The target is a DUF2787 family protein from Vibrio, possibly just one domain of it, with this sequence: MSTKLDALTKLNFQPDNINTAPFPTSSKLTEYLVSIVASHIEDNDALVDALNQNNNILLSFNDSTYSRKYGGWCPIEISIERESDGLWHYKYIFEGGFVPITYEFLKDGFWINGMEFNCYATYDNWEECFLSNVEMEVFDQVEVIHH

The starting design is a 94-residue minibinder: SKFFELINSRLQKPKDEEEFVEKFKEIYEELDDPEDKDYVAELFEDRKEELEEIAEESPDLSEKEERKKIIKVAQKLRQELLEVFFEREKRRNQ

The two are predicted to dock like this:
Amino acid sequence: MSTKLDALTKLNFQPDNINTAPFPTSSKLTEYLVSIVASHIEDNDALVDALNQNNNILLSFNDSTYSRKYGGWCPIEISIERESDGLWHYKYIFEGGFVPITYEFLKDGFWINGMEFNCYATYDNWEECFLSNVEMEVFDQVEVIHH
Amino acid sequence: SKFFELINSRLQKPKDEEEFVEKFKEIYEELDDPEDKDYVAELFEDRKEELEEIAEESPDLSEKEERKKIIKVAQKLRQELLEVFFEREKRRNQ
């Protein structure tokens, strides 16, 4: 039996087990990402085993109409990794447009394409916009991937 | 940098053409190189024309469809301006 709850428990991937410190990642984002993972692992023991083995969850959000010529919403990847303490941590956010941008959640700070940013307002704005885009259903392809 | 934050923050979700123009002006005022200013202004005019086309379609669009189209135009400009930002950073680091 691989209910959503059973699979999330095996992964220890519940909102309380996602450590966002020191970044002000909202409960709304975390609960949304958990719901996405839950829907992908339901009745999918192979995926659960792969995620649990690799300690990495990669969420991929795509607008199938995106192109450099016509615009749209560039691909978004969110990487979450489980550490030895069993807790999950945000590792990076990747915007895969024709000018790619990587936002890194590091112990010594928040970095964008190798430039250190000590202002969490940039992160807050990103999150607000991402959640708004989710609400508008701009991403028509959502995947949960392992590495 | 203030320029990067303005591009990334202010162009993501304009509600209409008036807000788009207002947010662009904030970005434009952060540039001091005349050639960069001219190029950015050209990009803005191209995107403004696209917004005018959306306005002409507006009676046939739902509120949600119109907002998505406006945001799509803003996202295109955002990517173009990010390219300007990173080219400026390369010049500073040579």

Every structure and every effect on binding described here comes from computation, not from experiment.

The binder meets the target with helix 1, the loop after it, and helix 4. In helix 1, Phe4 rests against the target's Ile101, Ile112 and Phe117, Asn8 hydrogen-bonds to Tyr103, and Ser9 touches Asn125. The binder's Gln12 and Lys13, in the loop, lie against the target helix bearing Cys129.

Along helix 4, Lys68, Ile71 and Lys72 gather around the target's Trp73, while Lys76 and Gln79 hydrogen-bond to the backbone of target loops. The binder's Arg78 and Glu83 form salt bridges with the target's Glu95 and Arg68, respectively. Farther along, Leu82, Phe85 and Phe86 cover a largely nonpolar stretch of the target that includes Val99, Ile101 and Met115.

The first step is E80L, in helix 4, where the binder's glutamate only grazes the target's Phe98. This replacement likely disfavors complex formation. Leucine does settle against Phe98, but binder Asn8 loses its hydrogen bond to target Tyr103, and binder Phe85 leaves target Met115. The local gain seems to be outweighed by losses elsewhere, so the starting design remains the best design so far.

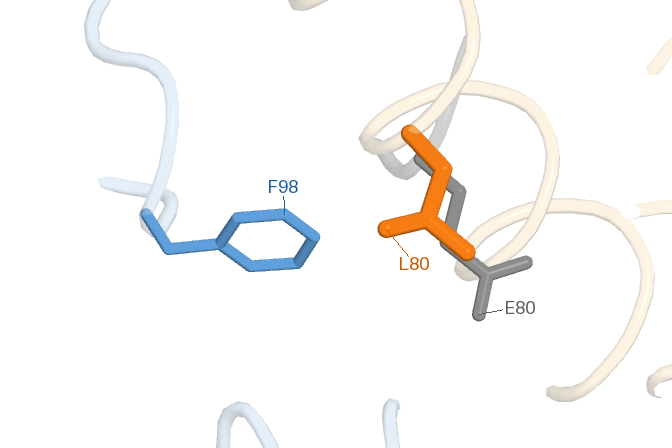
E80L beside the target's Phe98, with the old side chain in gray, the new one in orange and target residues in blue. Only one of the repeated predictions is pictured each time, with dashes for its possible hydrogen bonds; only those that persist from model to model count as bonds in the text.

Next comes K13N, in the loop, where the lysine lies against the target's Cys129 and Ser132. Introduced into this binder, K13N is a predicted improvement for binding. Asparagine keeps the Cys129 contact and adds a hydrogen bond to the target's Asn133. A short amide can both donate and accept hydrogen bonds, and it has less flexibility to lose than lysine, which may suit this polar helix surface. K13N is carried forward.

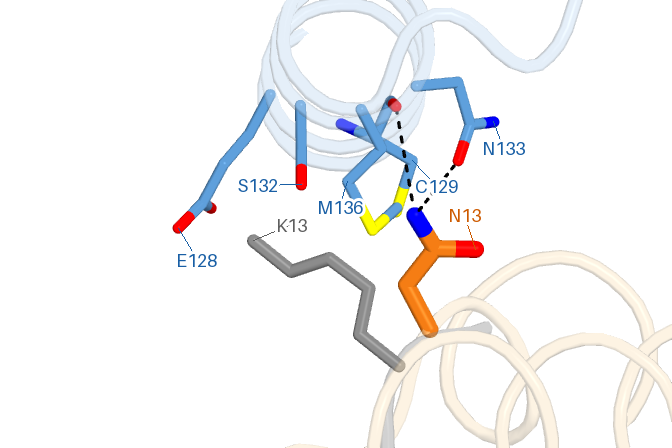
K13N with the target's Glu128, Cys129, Ser132, Asn133 and Met136.

F4I changes the helix 1 phenylalanine, which in the best design so far touches the target's Ile101, Ile112, Met115 and Phe117. Upon F4I, the complex is predicted to form less readily. Isoleucine reaches only Phe117, and the binder's Phe86 also slips off the target's Val99. Although just as nonpolar, the smaller, branched side chain apparently cannot span the patch that the flat ring covers. Phe4 stays.

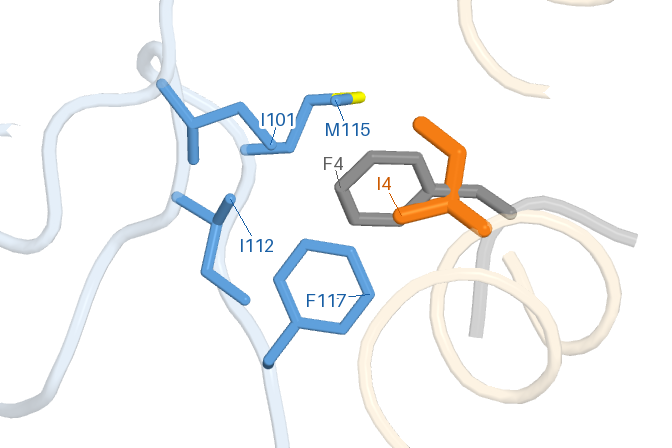
F4I with the target's Ile101, Ile112, Met115 and Phe117.

L82D puts a negative charge in helix 4, where leucine leans on the target's Val99 and Ile101. Per the model, L82D probably does not alter affinity for the target appreciably. Aspartate still touches Ile101 but not Val99. The binder's Gln79 loses its hydrogen bond to the Val99 backbone, while its Glu80 gains contact with target Phe98. A charge beside nonpolar groups is usually costly, so this tolerance suggests that position 82 is not tightly buried. With no clear gain, the replacement is not kept.

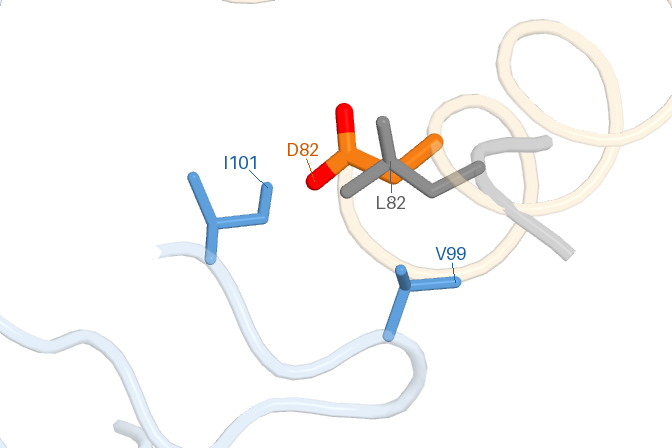
L82D with the target's Val99 and Ile101.

The next step, E83R, reverses the charge of a helix 4 glutamate that pairs with the target's Arg68 and touches Val99. For the E83R variant, predicted binding to the target deteriorates. The new arginine finds the target's Phe98, but it also sits close to Arg68. Trading a salt bridge for repulsion between like charges is the probable cause, and Glu83 is retained.

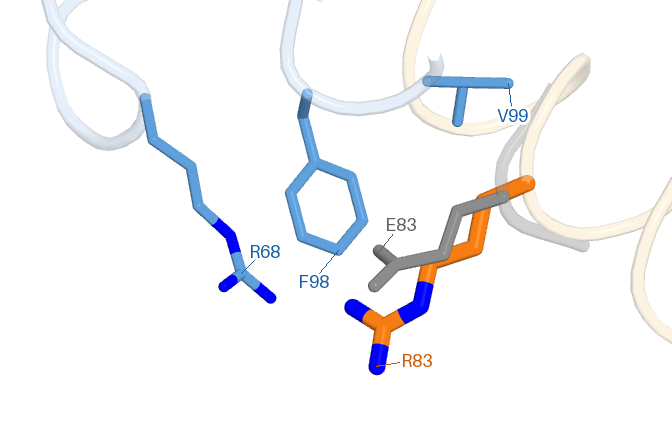
E83R with the target's Arg68, Phe98 and Val99.

K76L replaces the helix 4 lysine that hydrogen-bonds to the backbone of the target's Lys69. It likely disfavors complex formation, and by a wide margin. Leucine makes no lasting contact with the target, and the binder shifts its pose. The binder's Arg67 now meets target Glu135 and Met136, and its Ile71 reaches Cys129. In helix 1, however, Phe4 loses target Ile112 and Phe117, and Asn8 loses Tyr103. Leucine's side chain cannot donate a hydrogen bond, so the lysine's link to the target loop may be what holds the binder in register. Lys76 stays.

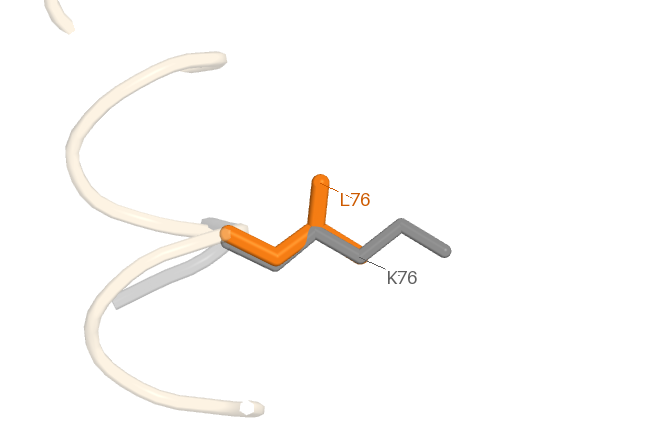
K76L, with the old binder laid onto the new pose and no target residue near enough to be drawn.

F4Y adds a hydroxyl to the binder ring that lies against the target's Ile101, Ile112, Met115 and Phe117. In this binder, F4Y is predicted to be a major setback for binding. Tyrosine retains only Ile112, and hydrogen bonds disappear between binder Asn8 and target Tyr103 and between binder Gln79 and the target's Phe98 backbone. The patch may offer neither room nor a partner for the hydroxyl, forcing the ring out of place. Together with F4I, this suggests that being nonpolar or aromatic is not enough without the right shape. The replacement is dropped.

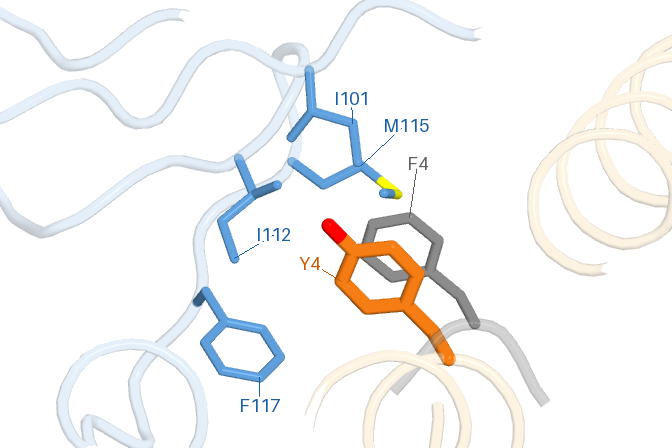
F4Y with the target's Ile101, Ile112, Met115 and Phe117.

S9R lengthens a helix 1 residue that, in the best design so far, makes a backbone hydrogen bond with the target's Asn125. With S9R, the modelled complex forms less readily. Arginine lies against Asn125 without that bond, and the neighboring Asn8 loses its own bond to target Tyr103. The bulkier side chain may keep this part of helix 1 from seating properly. Ser9 is kept.

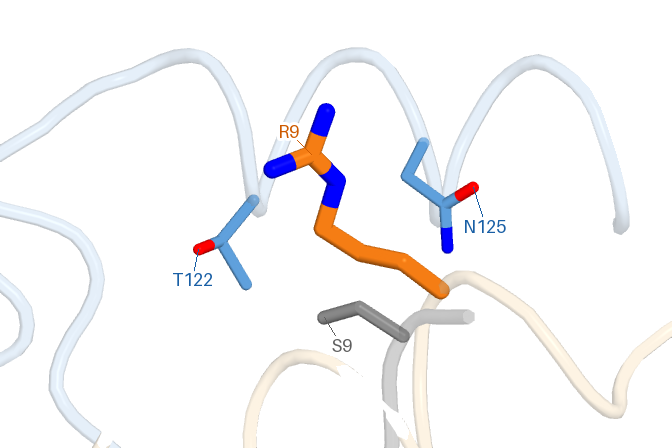
S9R with the target's Thr122 and Asn125.

F86V shrinks a helix 4 residue whose ring now rests on the target's Val99 and Ile101. According to the model, F86V probably leaves affinity about where it was. Valine keeps only Val99. Elsewhere, binder Lys76 gains contact with target Gly71, and binder Gln79 loses its bond to the Val99 backbone. A large ring seems dispensable here, but removing it brings no clear benefit, so the best design so far is unchanged.

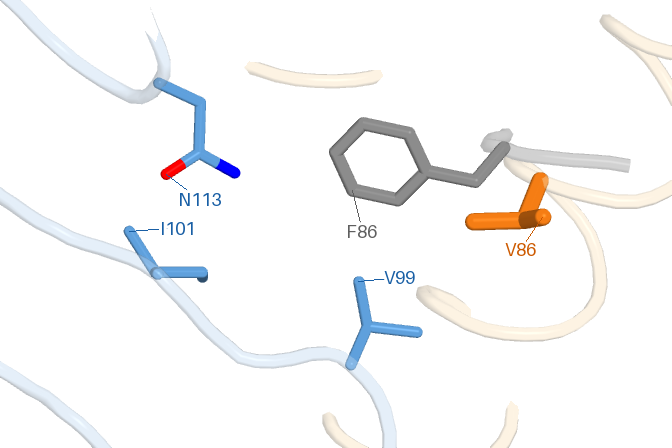
F86V with the target's Val99, Ile101 and Asn113.

E5I changes a helix 1 glutamate that has no persistent contact with the target. For the E5I variant, binding probably improves in the model. Isoleucine lies against the target's Phe117, which the neighboring Phe4 also touches. A plausible reading is that it extends the existing nonpolar contact, covering more of the target's ring in a way a charged side chain does not. E5I joins K13N in the best design so far.

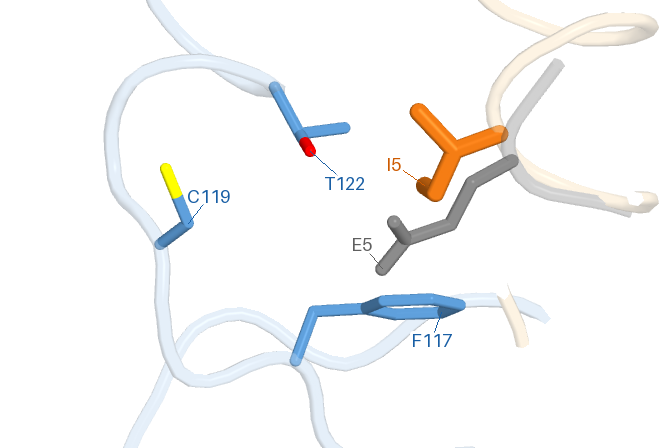
E5I with the target's Phe117, Cys119 and Thr122.

F4L returns to the phenylalanine next door, which now contacts the target's Ile112, Met115 and Phe117. This replacement likely works against complex formation. Leucine, like isoleucine at this position, holds only Phe117. In helix 4, Lys72 gains target Gly71, but Lys68, Gln75 and Gln79 lose their contacts with target Met136, Trp73 and Phe98, respectively. Even with Ile5 alongside, an aliphatic side chain appears unable to reproduce the ring's fit, and Phe4 remains.

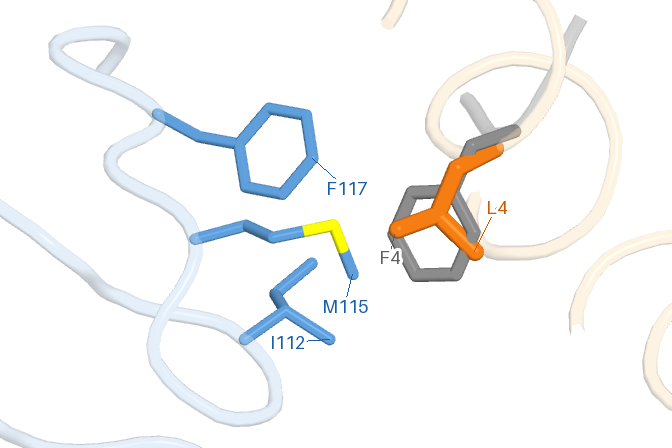
F4L with the target's Ile112, Met115 and Phe117.

F86M puts a flexible nonpolar chain in place of the ring that now touches the target's Val99, Ile101 and Asn113. Introduced into this binder, F86M is a roughly neutral change for predicted binding. Methionine keeps Val99 alone. Around it, binder Phe4 gains target Ile101 as Leu82 loses it, and binder Glu83 gains contact with Val99 as Gln79 loses its bond there. The binder's Lys68 also picks up a hydrogen bond to the target's Met136 backbone. These small exchanges may cancel out, and the replacement is not adopted.

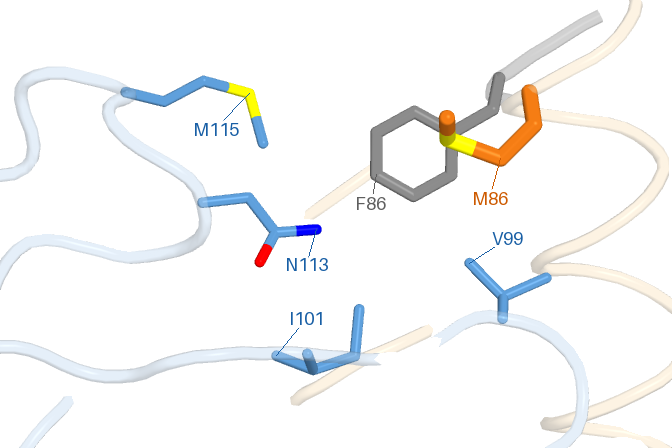
F86M with the target's Val99, Ile101, Asn113 and Met115.

L82Q places an uncharged polar group where the binder's leucine meets the target's Val99 and Ile101. Upon L82Q, the complex is expected to form about as readily. Glutamine only brushes the target's Glu95, Val99 and Ile101. The binder's Gln79 trades its bond to the Val99 backbone for contact and a hydrogen bond with target Tyr66, and binder Ser9 settles against Asn125. As with aspartate, the leucine's nonpolar contacts seem either minor or readily compensated. Leu82 stays for lack of a gain.

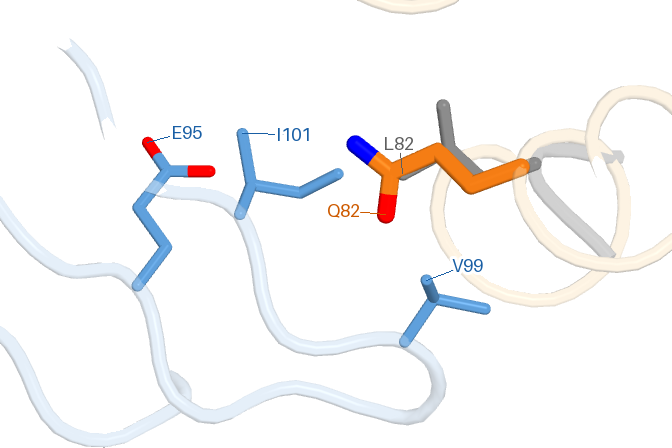
L82Q with the target's Glu95, Val99 and Ile101.

F86Y adds a hydroxyl to the helix 4 ring that touches the target's Val99, Ile101 and Asn113. Per the model, F86Y probably makes little difference to affinity. Tyrosine keeps Val99 and hydrogen-bonds to Asn113, but it gives up Ile101, and binder Gln79 no longer rests against target Phe98. Unlike at position 4, the hydroxyl finds a partner, though without a net benefit. Valine, methionine and tyrosine all preserve the Val99 contact, which may be most of what this position needs. Phe86 is retained.

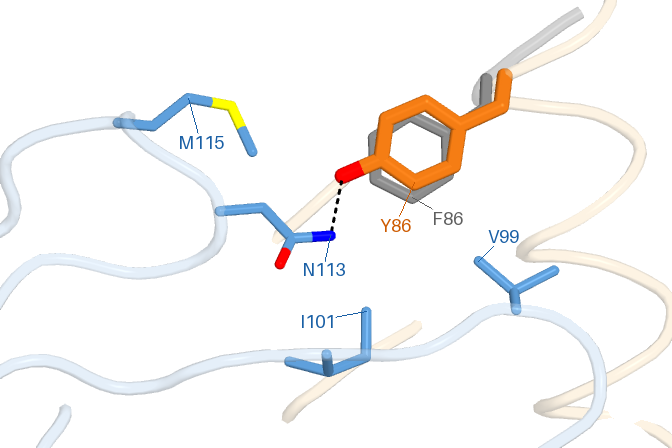
F86Y with the target's Val99, Ile101, Asn113 and Met115.

K68S shortens the helix 4 lysine that lies along the target's Trp73 and Met136. For the K68S variant, predicted binding deteriorates sharply. Serine scarcely reaches Trp73 and loses Met136. The binder's Gln75 also comes away from Trp73, although Ser9 gains contact with target Asn125. Lysine's long hydrocarbon stem can cover nonpolar surface, and its positive tip may be attracted to the tryptophan ring or nearby acidic residues. Serine offers neither, and this step cannot separate the two roles. Lys68 stays.

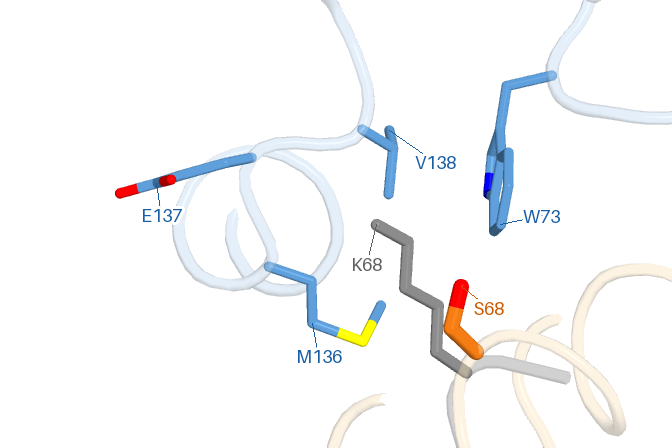
K68S with the target's Trp73, Met136, Glu137 and Val138.

The best design overall carries E5I/K13N. It is predicted to bind far better than the starting design, with a confidently modelled interface, and has this sequence: SKFFILINSRLQNPKDEEEFVEKFKEIYEELDDPEDKDYVAELFEDRKEELEEIAEESPDLSEKEERKKIIKVAQKLRQELLEVFFEREKRRNQ

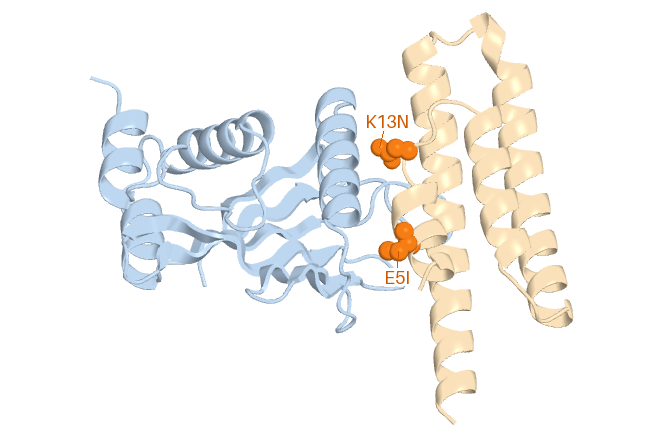
The whole final complex, with the target in pale blue, the binder in pale orange and the side chains that differ from the start as orange spheres.

Against this target, the predictions favor phenylalanine at binder position 4, covering the target's Ile112, Met115 and Phe117, with nonpolar isoleucine beside it at position 5. They favor small serine at position 9, near target Asn125, and asparagine at position 13, bonding to target Asn133. In helix 4, they favor long lysines at position 68, against target Trp73 and Met136, and at position 76, reaching the Lys69 backbone, along with an acidic residue at position 83 opposite target Arg68. Positions 82 and 86 touch the target but tolerate every replacement tried.

The predictions argue against an aliphatic residue or tyrosine at position 4, arginine at 9 or 83, serine at 68, and leucine at 76 or 80. Several of these setbacks coincide with losing the hydrogen bond from binder Asn8 to target Tyr103, so it looks worth preserving, although no step tests it directly. Added nonpolar contact is favored where it extends the patch at Phe117 and leaves the surrounding hydrogen bonds intact.